The target is an alpha-glucosidase C-terminal domain-containing protein from Jeotgalibaca porci: NVEKEIADGKIFPYYQKLIQLRKEMPLISDGSYKGILLDDKEVYAYVREKDGQRLLVLNHFYGTDYTLTLPEEYVDEAAEVVIGNYETACLQKEMTLRPYETVAFLLK

The starting binder is a nanobody: QVQLQESGGGLVQPGGSLRLSCAASGSISSLESMGWYRQPPGKQREWVATIPRPGKKFYADSVKGRFAISRDNAKNTVYLQMNDLKPEDTAVYYCNAQNDLLNSWGQGTQVTVSS

Here is the predicted structure of the unmutated complex.
């Protein structure tokens, strides 16, 4: 759903950034997988892990604001946004995901 | 790299049913979220349904209750059962596979609902 938030003339730079990330972070292409929030009806979320690095990915499939409670083990105010379809995002216990928001955080 | 091939499209009368299939091949991971989008004539591509795991499914409001998505991970295939089809369901239907934030797309299969 990231494509819905990228204007026609902006898709190529975003795509190049994704390709670069896969080259630079084996975690994105080669890491393990653990699903989280398995019963959530609007969000698909998971964690990738390799060599002690963890990537948390959140995907919101609906067009209204949606608030969820993040499991405590993934709350990380120092987490870095690796990529997302909104310009800013923060990883906190009570998260509100915006319409169609997709975001990936590198956990510390 | 994932390669996707859709099948099962065709011409059907309103109220009818079709079942779309999408076979994935190439560098496939069971981690990929699979789904369906469609592009109605003269309109932008719109989301239809996504199945990240067999027990977790998401649907656009316009198709809830009429369409059912499923997947068979042993065959690397995702299905879209479309029931009670309406003329507004006429579109090219595209299969999608997403791993993290990278999308792969099929070439599309035409579904036409006309009386």
């Amino acid at each position: 759903n990231v494509e819905k938030e990228i204007a026609d003339g902006k898709i190529f730079p975003y795509y190049q950034k994704l390709i670069q990330l896969r080259k630079e972070m084996p975690l994105i292409s080669d890491g393990s997988y653990k699903g989280i929030l398995l019963d959530d009806k609007e969000v698909y979320a998971y964690v990738r892990e390799k060599d002690g690095q963890r990537l948390l990915v959140l995907n919101h499939f609906y067009g209204t604001d949606y608030t969820l409670t993040l499991p405590e083990e993934y709350v990380d105010e120092a987490a870095e946004v690796v990529i997302g379809n909104y310009e800013t995002a923060c990883l906190q216990k009570e998260m509100t995901l915006r319409p169609y928001e997709t975001v990936a955080f590198l956990l510390k | 790299q994932v390669q996707l091939q859709e099948s099962g499209g065709g011409l059907v009368q309103p109220g009818g049913s079709l079942r779309l299939s999408c076979a994935a091949s190439g560098s496939i991971s069971s981690l990929e979220s699979m789904g369906w989008y469609r592009q109605p004539p003269g309109k932008q591509r719109e989301w239809v349904a996504t199945i990240p795991r067999p027990g977790k499914k998401f649907y656009a409001d316009s198709v809830k209750g009429r369409f059912a998505i499923s997947r068979d991970n042993a065959k690397n295939t995702v299905y879209l059962q479309m029931n009670d089809l309406k003329p507004e369901d006429t579109a090219v239907y595209y299969c999608n596979a997403q791993n993290d934030l990278l999308n792969s797309w099929g070439q599309g299969t035409q579904v036409t609902v006309s009386s």

Numbering runs sequentially along each chain, not by an antibody scheme. Every structure and every verdict on binding here is computed rather than measured.

At the site, the binder's CDR2 and framework residue W47 meet an aromatic patch formed by target Y44, F61 and Y62. Nearby, the target's backbone between L37 and V43 offers hydrogen bonds, while CDR3 reaches target Y15, R22, I28 and R48. Each trial makes one mutation in the template, the best design so far.

## Trial 1: position 50

Grafting T to W at position 50 onto the template loosens its predicted grip. This CDR2 threonine rests against target F61. The variant cannot be placed with confidence, so it is only an inference that the large indole crowds the aromatic patch.

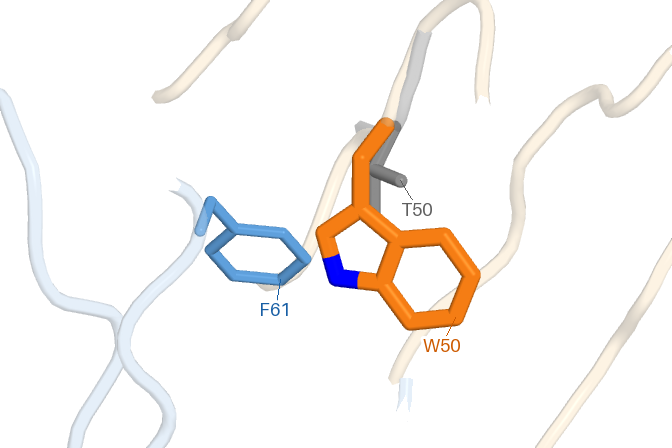
T to W at position 50, overlaid on the earlier pose, with the old side chain gray, the new one orange and target F61 blue. In every panel, a dashed line is a polar contact in that particular model; the text goes by what most predictions agree on, which may be fewer bonds.

## Trial 2: position 58

Swapped into the template, F to Y at position 58 impairs modelled binding. The CDR2 phenylalanine lies among target K41, E42, Y44, F61 and Y62. Tyrosine yields no reliable pose; its hydroxyl may lack room or a hydrogen-bond partner.

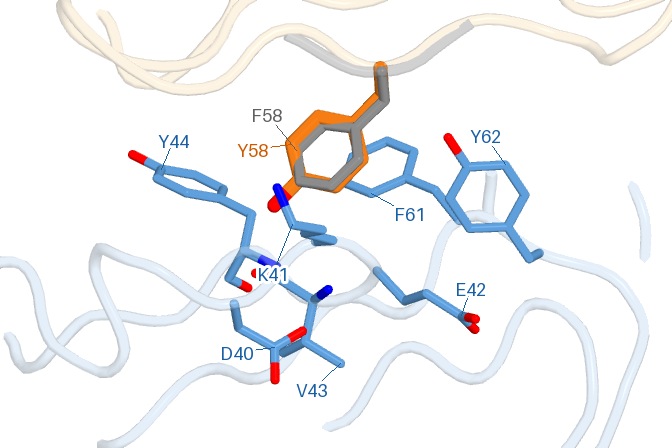
F to Y at position 58, overlaid on the earlier pose, with target Y44, F61 and Y62.

## Trial 3: position 100

With D to I at position 100, computed binding is better than the template's. The CDR3 aspartate touches target I28 and forms a salt bridge with R48. In a shifted pose, isoleucine gives up the bridge, keeps target I28 and adds I83. The ion pair may not repay the cost of holding a charge beside a nonpolar surface. The mutation is kept.

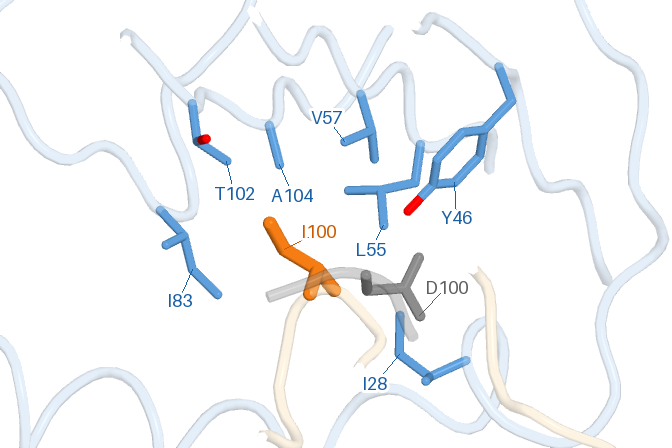
D to I at position 100, with target I28, V57 and I83.

## Trial 4: position 56

Given K to R at position 56, predicted binding drops. The CDR2 lysine donates hydrogen bonds to the backbone of target L37, D40 and V43, whereas the variant's placement is uncertain. A compact ammonium group probably suits this cluster of carbonyls better than a broad, flat guanidinium.

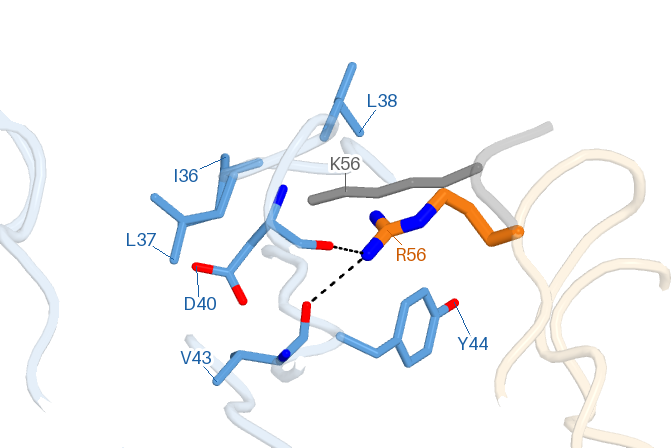
K to R at position 56, with target L37, L38, D40 and V43.

## Trial 5: position 30

According to the prediction, S to N at position 30 makes the binder far worse at holding the target. This CDR1 serine only grazes target I28, S29 and R48, and asparagine gives no dependable pose. Such light contacts do not explain so large a loss.

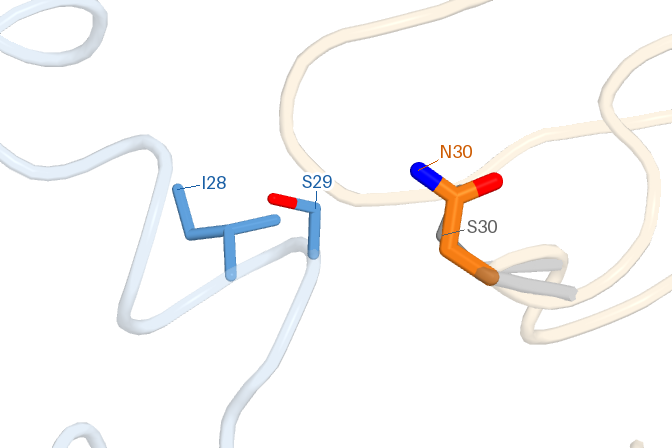
S to N at position 30, with target I28 and S29.

## Trial 6: position 59

The mutation Y to V at position 59 leaves the modelled interaction about the same. Both residues hydrogen-bond to target Y62 through the CDR2 backbone, which may be why the side chain matters little. The template retains tyrosine.

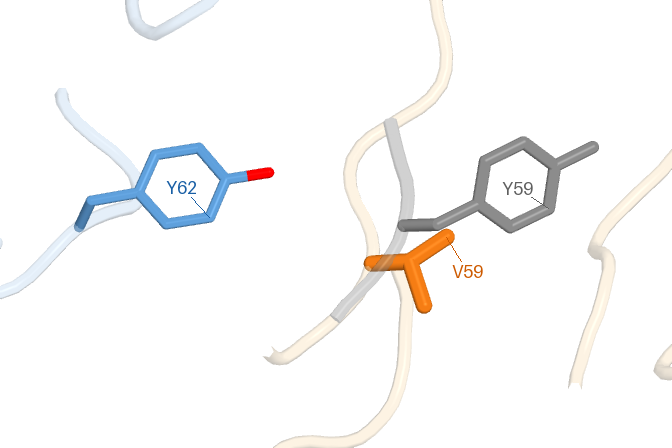
Y to V at position 59, with target Y62.

## Trial 7: position 58

Grafting F to Y at position 58 onto the template, which now carries I100, greatly loosens its predicted grip. Phenylalanine here contacts target K41 through Y44, along with F61 and Y62. The variant again has no trustworthy pose, suggesting that the CDR3 change does nothing to accommodate the hydroxyl.

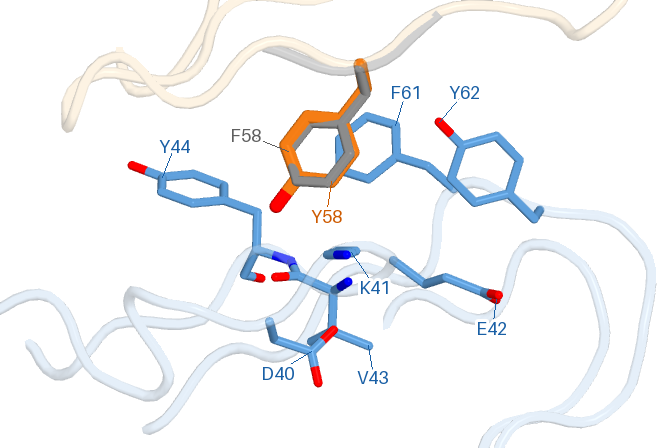
F to Y at position 58, overlaid on the earlier pose, with target K41 through Y44, F61 and Y62.

## Trial 8: position 30

Swapped into the template, S to T at position 30 impairs computed binding. Serine brushes target I28, S29 and R48; threonine brushes only S29. Binder E32 leaves target Y33 and gains a hydrogen bond to target Y46, while binder K56 gains one to the backbone of target L38. These mixed changes do not explain the decline, but they show that added hydrogen bonds need not improve a design.

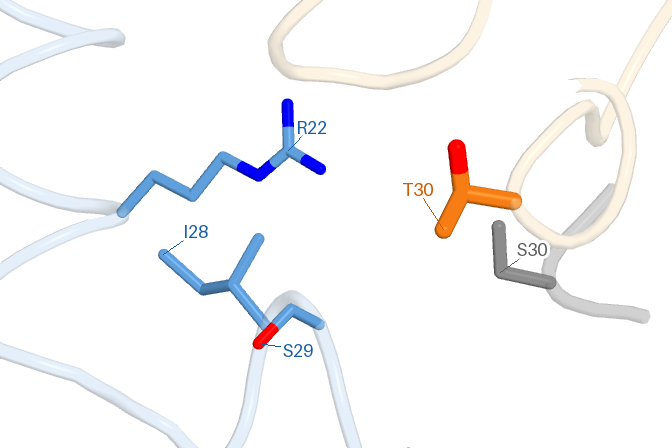
S to T at position 30, with target R22, I28 and S29.

## Trial 9: position 54

With P to D at position 54, predicted binding is far better than the template's. The CDR2 proline lies against target Y44, while aspartate touches both Y44 and L38. The pose shifts, and binder E32 trades its contact with target Y33 for one with R48 and a hydrogen bond to Y46. Removing the rigid proline ring may let the loop settle better, so the charge is not necessarily the cause. D54 joins the template.

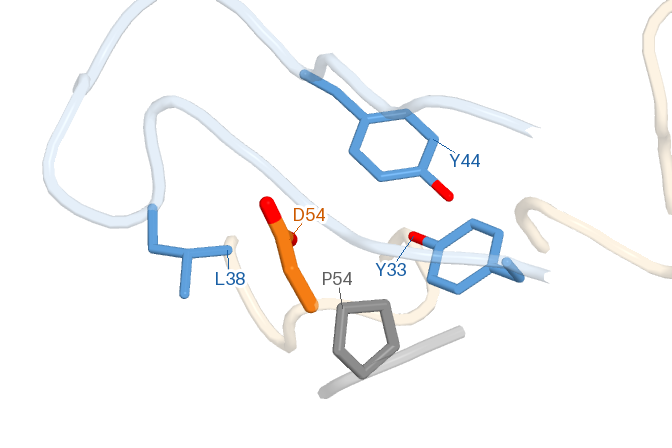
P to D at position 54, with target Y33, L38 and Y44.

## Trial 10: position 100

Given I to G at position 100, modelled binding rises. Isoleucine's packing against target I28 and I83 gives way to a backbone hydrogen bond with target R22. As the pose shifts, binder L101 exchanges target L21 and M25 for V57, binder L102 gains target R22, and binder N99 leaves target I28. Since isoleucine beats aspartate and glycine beats isoleucine, losing the charge and freeing the loop may matter more than packing here. G100 is carried forward.

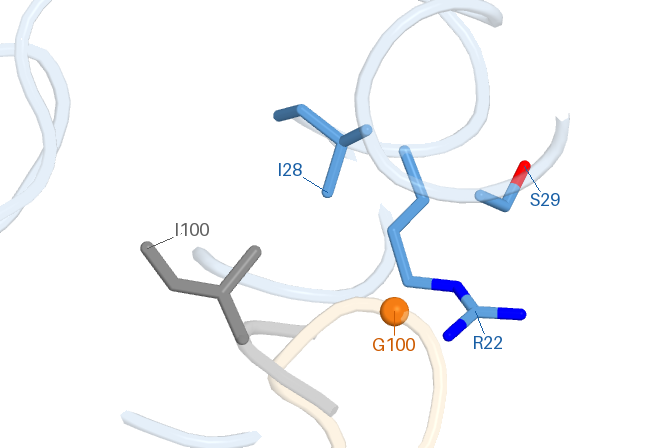
I to G at position 100, with the old binder overlaid on the new pose beside target R22, I28 and S29.

## Trial 11: position 101

According to the prediction, L to G at position 101 makes the binder far worse at holding the target. The CDR3 leucine nestles against target L18, I28 and V57. Glycine, in a shifted pose, merely skims target Y15, L18 and I19. Leucine thus appears to be the loop's hydrophobic anchor, shielding a nonpolar surface from water.

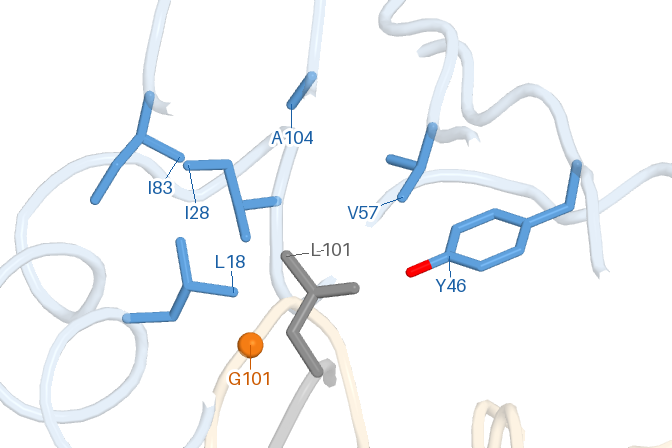
L to G at position 101, with target L18, I28 and V57.

## Trial 12: position 58

The mutation F to R at position 58 greatly weakens the computed interaction. The phenyl ring fits among target E42, Y44, F61 and Y62, and no convincing pose emerges with arginine. Although target E42 offers an opposite charge, these largely aromatic surroundings probably compensate poorly for stripping water from a guanidinium.

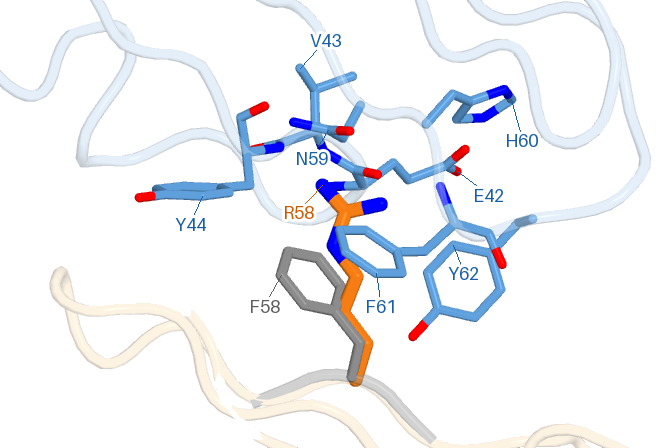
F to R at position 58, overlaid on the earlier pose, with target E42, Y44, F61 and Y62.

## Trial 13: position 102

Grafting L to F at position 102 onto the template leaves its predicted grip essentially unchanged. Both CDR3 side chains lie against target L18 and R22, with phenylalanine exchanging target Y15 for I19. One nonpolar contact seems to stand in for another. Leucine stays.

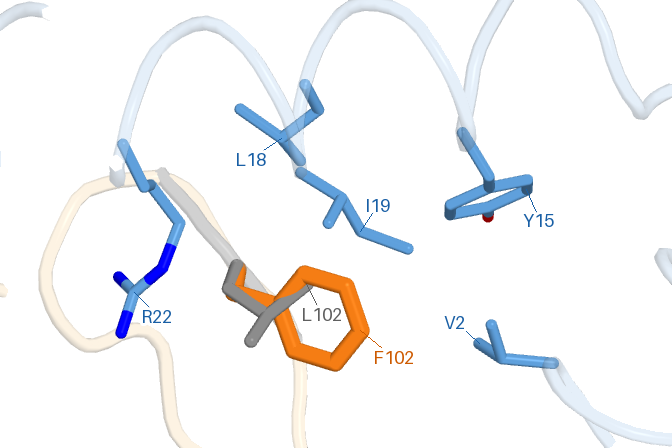
L to F at position 102, with target Y15, L18, I19 and R22.

## Trial 14: position 58

Swapped into the template, F to V at position 58 severely impairs modelled binding. The variant cannot be positioned reliably, but valine is probably too short to span target E42, Y44, F61 and Y62 as phenylalanine does. Together with tyrosine and arginine, it points to a need for a flat ring without a polar tip.

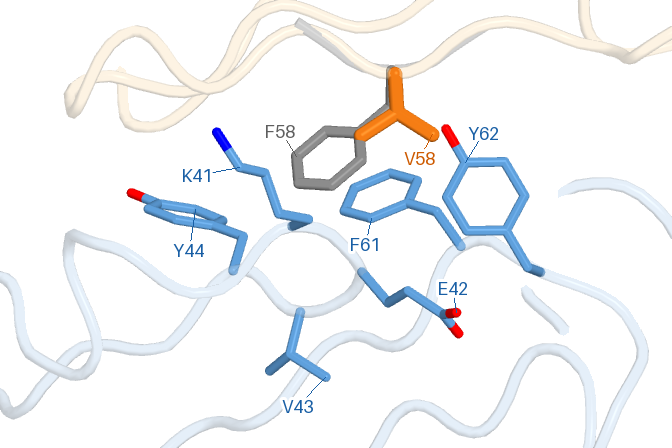
F to V at position 58, overlaid on the earlier pose, with target E42, Y44, F61 and Y62.

## Trial 15: position 50

With T to M at position 50, computed binding is worse than the template's. Methionine keeps threonine's contact with target F61 and also reaches Y44. Meanwhile, binder D54 loses target Y44 and binder E32 regains target Y33. As with tryptophan, extra bulk here may disturb the fit of neighbouring residues.

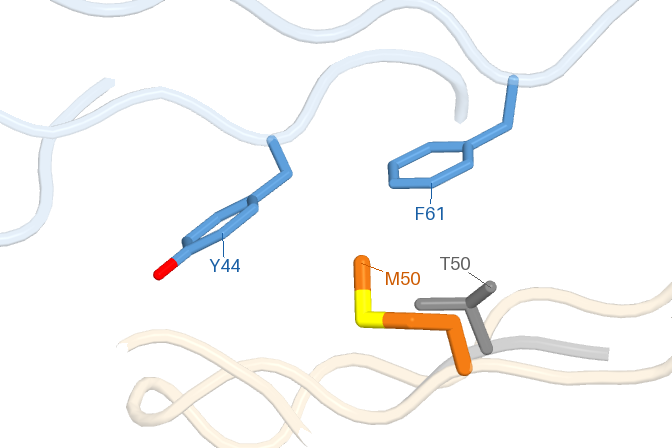
T to M at position 50, with target Y44 and F61.

## Trial 16: position 33

Given S to M at position 33, predicted binding rises. The CDR1 serine has no lasting contact with the target, whereas methionine reaches target Y44 and F61. Its flexible, polarizable thioether suits aromatic rings, and this apparently outweighs the loss of binder E32's hydrogen bond to target Y46. Methionine touches the same rings from position 50, so the direction of approach seems to matter. M33 enters the template.

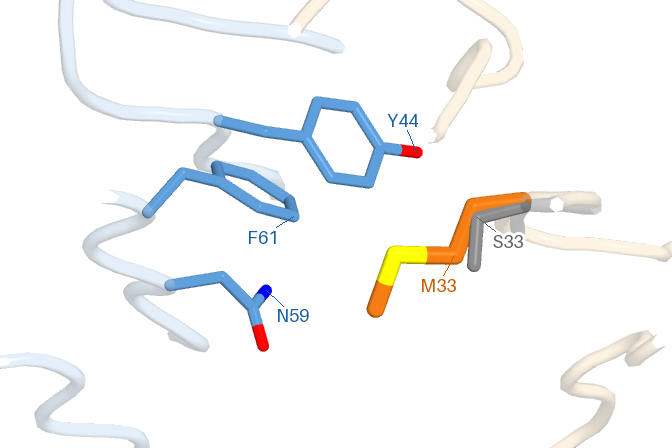
S to M at position 33, with target Y44, N59 and F61.

## Trial 17: position 30

According to the prediction, S to D at position 30 makes the binder about as good at holding the target as before. In this template, serine's backbone hydrogen-bonds to target R48. Aspartate keeps that bond and adds a salt bridge to the same arginine, while binder W105 gains contact with target I6. The cost of desolvating the charges may cancel these gains. Serine is retained.

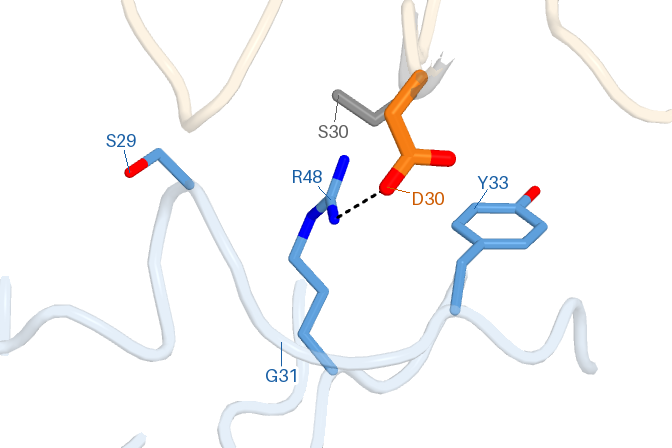
S to D at position 30, with target S29, Y33 and R48.

## The resulting design

The best design overall is: QVQLQESGGGLVQPGGSLRLSCAASGSISSLEMMGWYRQPPGKQREWVATIPRDGKKFYADSVKGRFAISRDNAKNTVYLQMNDLKPEDTAVYYCNAQNGLLNSWGQGTQVTVSS

It carries S to M at position 33, P to D at position 54 and, by way of isoleucine, D to G at position 100. It is predicted to bind far better than the starting nanobody, and its interface is modelled with confidence.

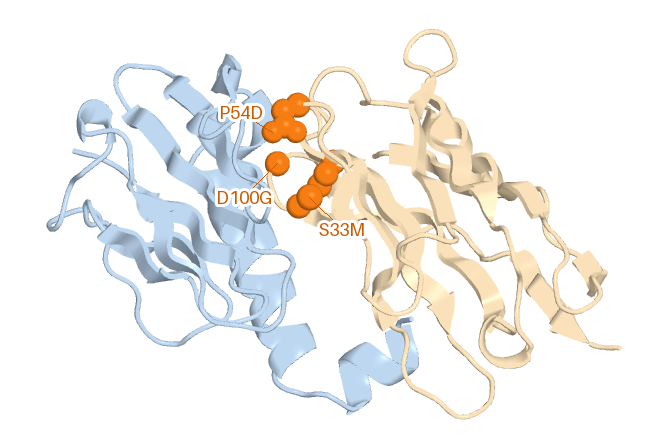
The final complex, with the target pale blue, the binder pale orange and the side chains that differ from the start as orange spheres.

## What the target wants

At the aromatic patch of target Y44, F61 and Y62, the predictions favor phenylalanine at binder position 58 over tyrosine, arginine or valine. Around it they favor methionine at 33, aspartate over proline at 54, and a small threonine at 50, where bulkier residues fare worse. Lysine is preferred to arginine at 56, facing the target's backbone.

Toward target L18, R22, I28 and V57, the predictions favor a flexible glycine at binder position 100 beside a hydrophobic leucine at 101, whose side chain is costly to remove. Position 102 accepts leucine or phenylalanine, and position 59 in CDR2 accepts tyrosine or valine.

At binder position 30, the predictions favor keeping serine: asparagine and threonine fare worse on an earlier template, and aspartate only matches it on the final one. Neither there nor at 100 does an aspartate paired with target R48 bring a predicted advantage. Overall, the predictions favor well-fitted nonpolar side chains at 33, 58 and 101, on loops that appear free enough to seat them.